Researcher: The target is a rhodanese-related sulfurtransferase from Halorientalis: MSNTDIEAVEVARRLETDDAAELFVLDVRKERDYAQRRIPESTNVPVYEDLLQYDYSGLENHLDELPENEEIAVVCKAGVTSARAAEFLRAQGFEAKSVRNGMHAWGRVDHDMQ

The starting antibody Fv, numbered sequentially along each chain, is: VH: QVQLVQSGAEVKKPGASVKVSCKASGYTFTFSMIQWVRQAPGQGLEWMGEIFPGNGDTEYTENFKDRVTMTRDTSTSTVYMELSSLRSEDTAVYYCARDSEDYPTYYVFDVWGQGTLVTVSS VL: DIQMTQSPSSLSASVGDRVTITCGASENINSLLNWYQQKPGKAPKLLIYGASSLEDGVPSRFSGSGSGTDFTLTISSLQPEDFATYYCQNGYSSPVTFGQGTKVEIK

Co-folded model of the target and the binder:
């Protein structure tokens, strides 16, 4: 049962529809990476190095900025740190999933989008 | 000491297949993409595709997608690249390379295997 | 697909010379460009990532600059171990593409 991940194509589909308000995209990459290329309308909480070390304190300080009643799609470079972040957020009561293969997969999908 | 160690050189006839292995050590195998790049004699570098060992997902270039298969075995920390329907122009050194999530930017190939020469001749 | 064009294709230089290699991208890749060094019979070795960030263990005589479509690799004072072929690489998107290489030879 693999409902802990969301595909990049599904994120793109939801963002292209008018009812995309039910998906919140959280980007945990460094601010520089987010600035260079990002999923449209995503929010950056730059806790990448913390997540590499299983340190959730930076993300924990931002919980009040996250929607309690919306699905959260967490993205990183390849899916490693976003999977850690999503697992932490689920333990805090959020509906969080990791974008499978992260911005690598988004790069392929974004090329195909209008 | 991060290492990628590839299988040895191969000589093949046209129409055959080759399967090159790439064994990783010194890091968490499932955390980084593995890239495949080839280099024909006297030529530059040509990207073939990638595999994410964490879930087995792959992407191949258009030139190779009908003939290449990449797989991994997490129990041995090994990726495989198989190229079928070999032609003489497939003669090249084939490299695996690590694309680490530790870098802030994309497609940074920080560790390379030693290369595997595949010679296709009749 | 993003095409990467290096200049020159080859050059001859003496130990101590300043060497400059350029790389042009067919589209804007921001600063997402990487440089590799390859010696004969060896795998490529990462030198610079993100246009200007020096990989750990790479001598400080190597530097990179540029953004958008125009990039430069500079060796400030060429050493005997620097005679190699240098490749730039699109780090922006798949398919990953490389420049054709610049061979730096001893004069």
């Amino acid at each position: 049962m693999s409902n802990t991940d969301i595909e990049a194509v599904e994120v793109a589909r939801r963002l292209e529809t008018d009812d995309a308000a039910e998906l919140f995209v959280l980007d945990v990459r460094k601010e520089r990476d987010y600035a260079q290329r990002r999923i449209p309308e995503s929010t950056n909480v730059p806790v990448y190095e913390d997540l590499l070390q299983y340190d959730y304190s930076g993300l924990e300080n931002h919980l009040d900025e996250l929607p309690e009643n919306e699905e959260i799609a967490v993205v990183c470079k390849a899916g490693v740190t976003s999977a850690r972040a999503a697992e932490f957020l689920r333990a805090q009561g959020f509906e969080a999933k990791s974008v499978r293969n992260g911005m690598h997969a988004w790069g392929r999908v974004d090329h195909d989008m209008q | 000491q991060v290492q990628l160690v590839q299988s040895g050189a191969e000589v093949k006839k046209p129409g055959a297949s080759v399967k090159v292995s790439c064994k990783a050590s010194g890091y968490t195998f499932t955390f980084s993409m593995i890239q495949w790049v080839r280099q024909a004699p006297g030529q530059g570098l040509e990207w073939m595709g990638e595999i994410f060992p964490g879930n087995g997902d792959t992407e191949y270039t258009e030139n190779f997608k009908d003939r290449v298969t990449m797989t991994r075995d997490t129990s041995t920390s090994t990726v495989y690249m198989e190229l079928s329907s070999l032609r003489s122009e497939d003669t090249a050194v084939y490299y695996c390379a690590r694309d680490s999530e530790d870098y802030p930017t994309y497609y940074v190939f920080d560790v390379w295997g030693q290369g595997t020469l595949v010679t296709v001749s009749s | 697909d993003i095409q990467m064009t290096q200049s020159p294709s080859s050059l001859s230089a003496s130990v101590g010379d300043r060497v400059t290699i350029t790389c042009g991208a067919s589209e804007n890749i921001n600063s997402l460009l990487n440089w590799y060094q390859q010696k004969p019979g060896k795998a490529p070795k990462l030198l610079i990532y993100g246009a200007s960030s020096l990989e750990d263990g790479v001598p400080s005589r190597f530097s990179g600059s540029g953004s958008g479509t125009d990039f430069t690799l500079t060796i400030s004072s060429l050493q005997p171990e620097d005679f190699a072929t240098y490749y730039c690489q699109n780090g922006y998107s798949s398919p990953v593409t490389f420049g054709q290489g610049t061979k730096v030879e001893i004069k």

Where does it sit?

Modeller: All the structures and binding effects here come from prediction, not from experiment. I mark antibody residues VH or VL; the rest are the target's. The site spans helices and loops rich in basic residues. VH CDR-H3 surrounds K77 and reaches Y48, acids in CDR-H2 pair with R100 and R108, and VL meets Q36 and R37. Each mutant is compared with the template, the best design so far.

Researcher: What does VL L32F do in CDR-L1?

Modeller: It is predicted to stabilize the complex and becomes the template. The leucine rests against Q36, while the larger ring reaches R37 too, and VH Y106 also settles against R37. Better coverage of that arginine probably outweighs the hydrogen bond lost between VL N30 and the Q36 backbone.

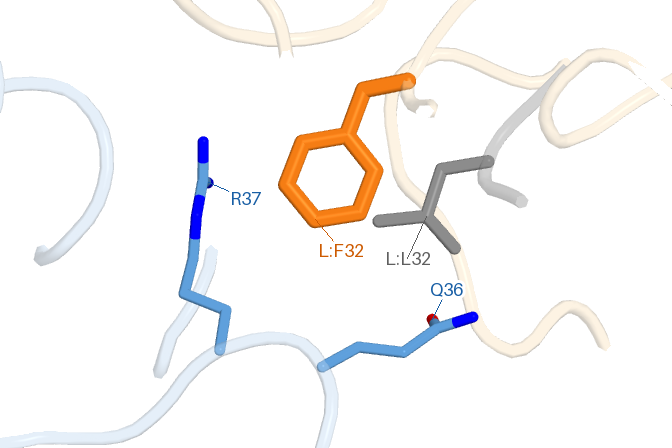
VL L32F beside Q36 and R37, with the old side chain gray, the new one orange and target residues blue. The close-ups each come from a single predicted structure, whose polar contacts are dashed; the description keeps to bonds found in a majority of the models.

Researcher: And VH F31G+N55T+E101D, spread across the heavy-chain loops?

Modeller: This mutant is predicted to destabilize the complex. Glycine gives up the ring's contact with V80. VH T55 keeps the hydrogen bond to N101 but leaves R100, while VH D101 stays against K77 and bonds to Y48. The lost packing may be the cost, though no edit is isolated.

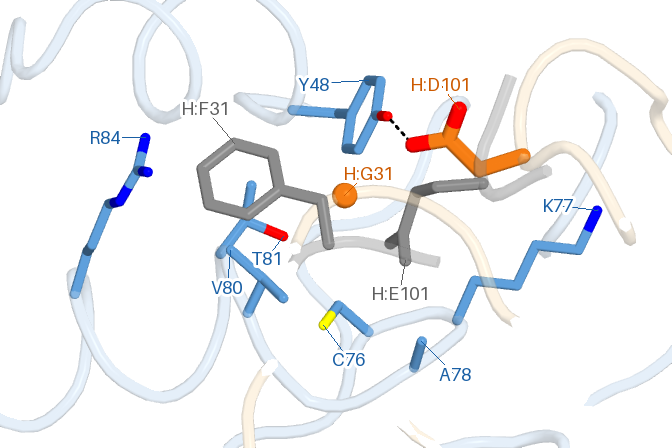
VH E101D and F31G, with target residues including Y48, K77, V80 and R84.

Researcher: How about VH P104E in CDR-H3?

Modeller: Destabilization is predicted. The proline lies against R32, and glutamate forms a salt bridge with it but also comes close to D33. Repulsion between the acids may outweigh the new pairing.

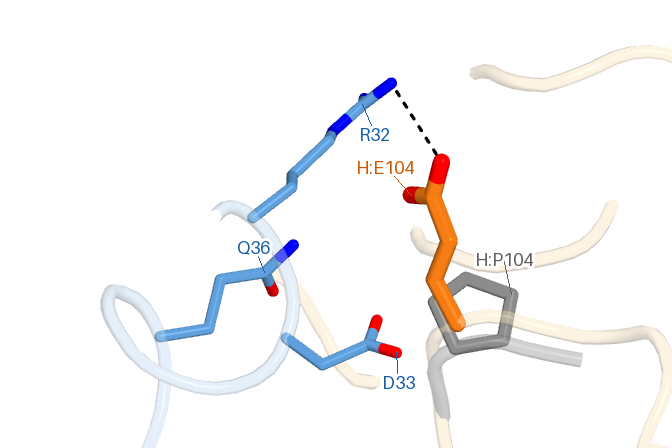
VH P104E near R32, D33 and Q36.

Researcher: What about VH P104S + VL S31D?

Modeller: Predicted stability is essentially unchanged, so the template stays. VH S104 leaves R32, touches K30 and hydrogen-bonds to D33. In CDR-L1, VL D31 makes a salt bridge with R32, where serine had no lasting contact. Losses elsewhere, including VH Y106 against R37, may offset these gains.

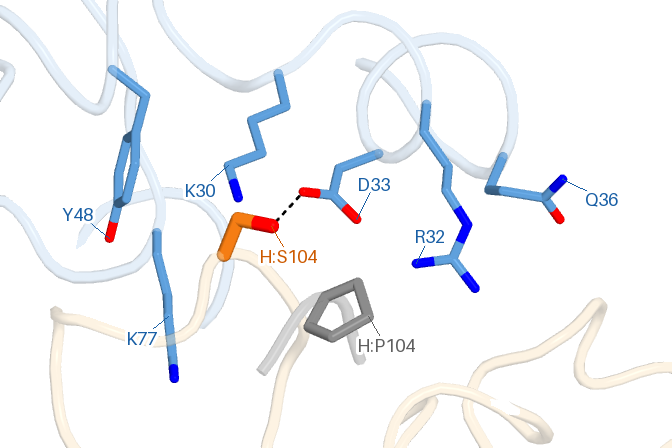
VH P104S, with target residues including K30, R32 and D33.

Researcher: What happens with VH D102K + VL S94D?

Modeller: The pair is predicted to destabilize the complex strongly. In CDR-L3, VL D94 turns a glancing contact with R108 into a salt bridge. VH D102 in CDR-H3 has no consistent partner, and lysine only brushes Y48. The contacts don't explain the loss, though a positive charge may be unwelcome near so basic a surface.

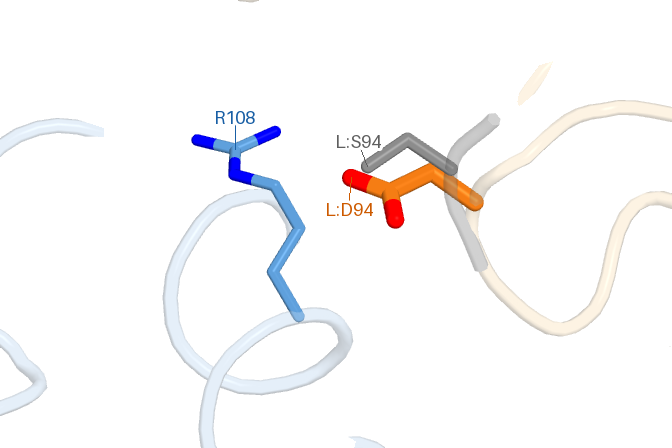
VL S94D beside R108.

Researcher: And VH P104S + VL S31D+S94D?

Modeller: Together they are predicted to stabilize the complex, and all three enter the template. VH S104 trades R32 for a hydrogen bond to D33 and contact with Y48, VL D31 just grazes Q36, and VL D94 pairs with R108. The first two edits alone made no clear difference, so VL S94D appears to supply the gain in this background. That also casts suspicion on VH D102K in the previous mutant.

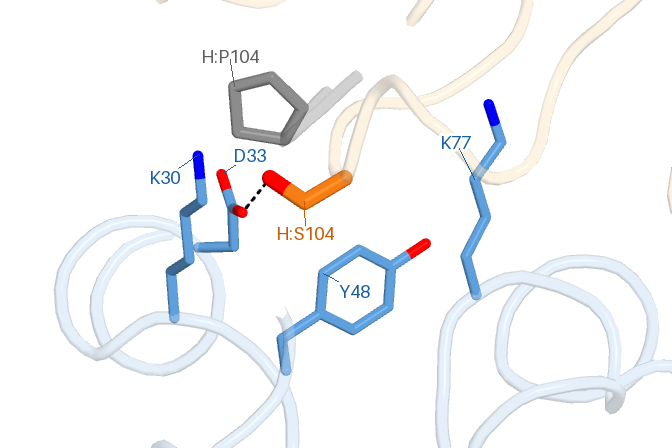
VH P104S near K30, D33, Y48 and K77, with the old binder overlaid on the new pose.

Researcher: What of VH Y103F + VL D94L?

Modeller: A large destabilization is predicted. VL L94 still touches R108 but cannot form the salt bridge. In CDR-H3, VH Y103 has a backbone hydrogen bond to K77, whereas phenylalanine only skims K77 and D33. VH E101 also loses a hydrogen bond to Y48. Either edit could be responsible.

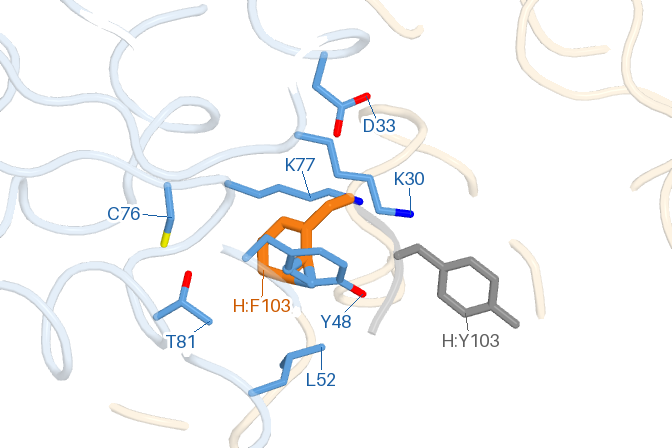
VH Y103F, with target residues including D33, Y48 and K77.

Researcher: How does VH F52L+E59R+S104P fare?

Modeller: It is predicted to destabilize the complex severely, and no reliable pose emerges, so I can't describe new contacts. In the template's CDR-H2, VH F52 lies against N101 and H104 and VH E59 pairs with R108, while VH S104 bonds to D33. Putting arginine opposite R108 is a plausible cause, but all three interactions are at stake.

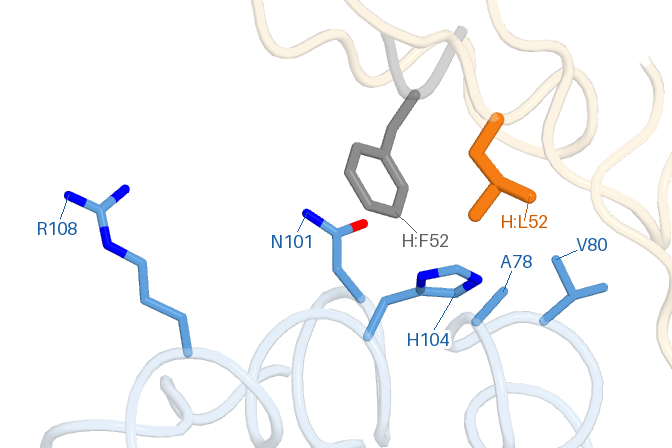
VH F52L, with target residues including A78, N101 and H104.

Researcher: And VL N30Y in CDR-L1?

Modeller: That edit is predicted to destabilize the complex. Asparagine hydrogen-bonds to the Q36 backbone, while tyrosine merely leans on the residue. A small polar group seems to suit this spot better than a ring.

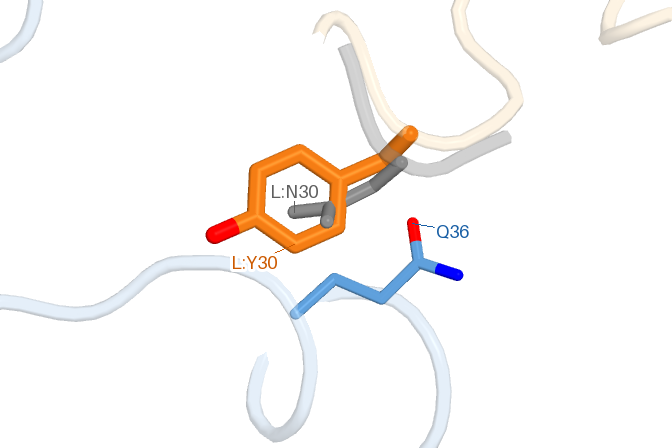
VL N30Y beside Q36.

Researcher: What about VH E50R+T105F?

Modeller: The prediction is a sharply destabilized complex. VH E50 in CDR-H2 forms a salt bridge with R108; arginine loses it and hardly reaches H104, and VH E59 loses packing against R108. In CDR-H3, VH F105 retains the threonine's backbone bond to K77. The charge reversal looks costly, but the added bulk could contribute.

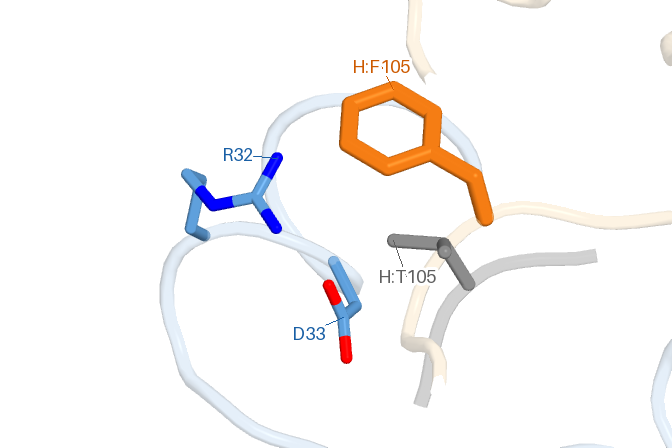
VH T105F near R32 and D33.

Researcher: And VH Y103W + VL D94E?

Modeller: These are predicted to destabilize the complex greatly. VL E94 preserves the salt bridge with R108, but VH W103 loses the backbone bond to K77, and VH E101 again loses a bond to Y48. Both replacements of VH Y103 show this pattern, suggesting that tyrosine supports the loop's fit, although VL D94 changes alongside it each time.

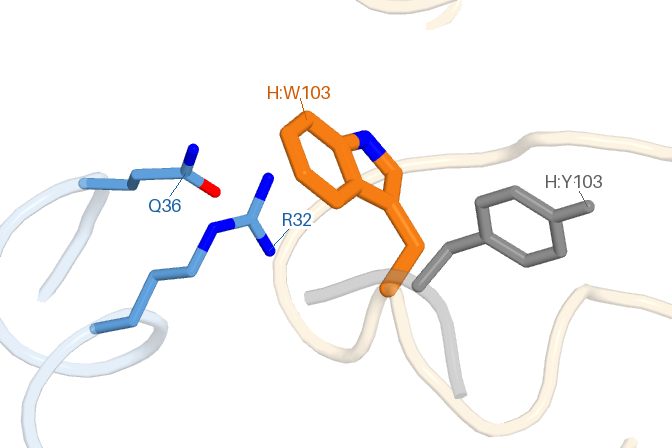
VH Y103W near R32 and Q36, with the old binder overlaid on the new pose.

Researcher: What does VH D102E do?

Modeller: It leaves predicted stability about the same, and the template keeps aspartate. That residue grazes the target's Y48 and L52, and glutamate grazes only L52. At this peripheral position, the acid's length seems to matter little.

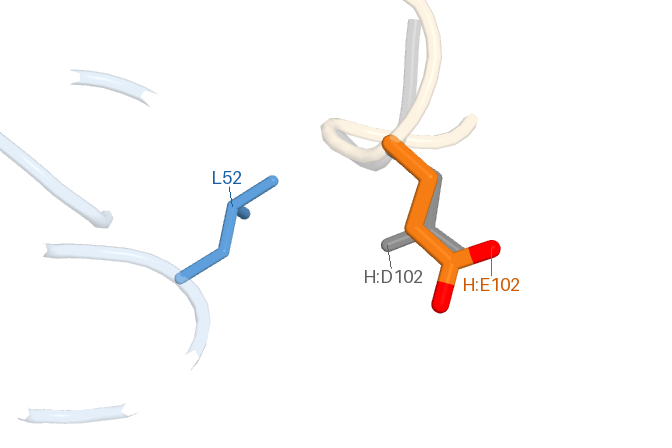
VH D102E beside the target's L52.

Researcher: How about VH T105Y?

Modeller: On its own, it is predicted to destabilize the complex strongly. Tyrosine keeps the backbone bond to K77 and adds hydrogen bonds to R32 and Q36. However, VH F52 shifts from N101 and H104 toward V80, and VH E101 loses packing against A78. The ring may displace the wider interface, so VH T105F could also have hurt earlier.

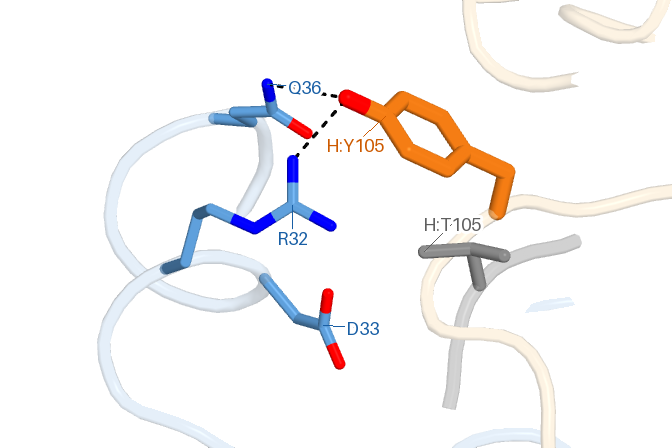
VH T105Y near R32, D33 and Q36.

Researcher: And VH T58A + VL Y92Q?

Modeller: This combination is predicted to stabilize the complex and becomes the template. Neither threonine nor alanine at VH 58 in CDR-H2 holds a target contact. In CDR-L3, VL Q92 stays against R37 but lacks the backbone hydrogen bond that the tyrosine made, while VH F52 gains contact with A78. These changes don't clearly explain the gain, and neither edit can be credited alone.

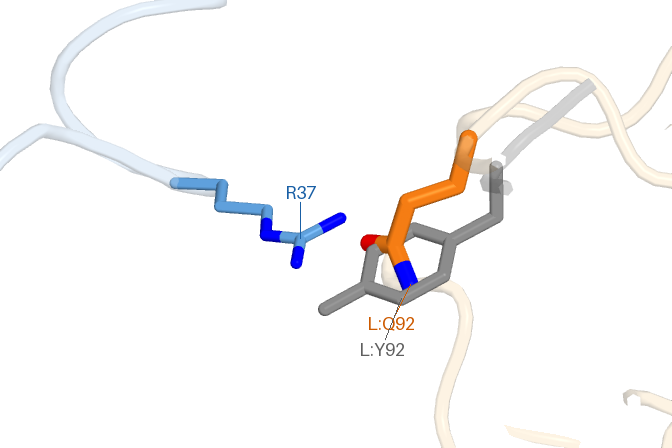
VL Y92Q beside R37.

Researcher: Which design is best overall?

Modeller: That last mutant, carrying VH T58A+P104S and VL S31D+L32F+Y92Q+S94D. Its complex is predicted to be far more stable than the starting one, with moderate confidence in the interface. Its sequence is: VH: QVQLVQSGAEVKKPGASVKVSCKASGYTFTFSMIQWVRQAPGQGLEWMGEIFPGNGDAEYTENFKDRVTMTRDTSTSTVYMELSSLRSEDTAVYYCARDSEDYSTYYVFDVWGQGTLVTVSS VL: DIQMTQSPSSLSASVGDRVTITCGASENINDFLNWYQQKPGKAPKLLIYGASSLEDGVPSRFSGSGSGTDFTLTISSLQPEDFATYYCQNGQSDPVTFGQGTKVEIK

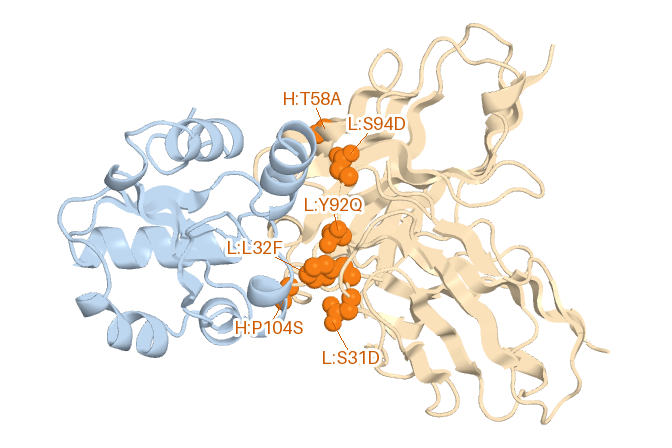
The whole final complex, with the target pale blue, the binder pale orange and side chains that differ from the start as orange spheres.

Researcher: So what does this target want from a binder?

Modeller: The predictions favor acids facing its basic residues: VH E50, VH E59 and VL D94 around R108, VH D57 at R100, VH D99 at K77 and VL D31 at R32. Not all are examined individually, and the clearest support is for VL D94.

They also favor a CDR-H3 whose backbone hydrogen-bonds to K77, with tyrosine at VH 103, compact threonine at VH 105, neutral serine at VH 104 beside D33, and VH E101 bonding to Y48. Aromatic rings fit at VL 32 by Q36, VH 31 over V80 and R84, and VH 52 against A78, N101 and H104, while VL 30 prefers asparagine to tyrosine.

The predictions argue against an acid at VH 104, bulky rings at VH 105 or VL 30 and, less certainly, positive charges at VH 50, 59 or 102. A new salt bridge or hydrogen bond seems to help only when the surrounding interface can accommodate it.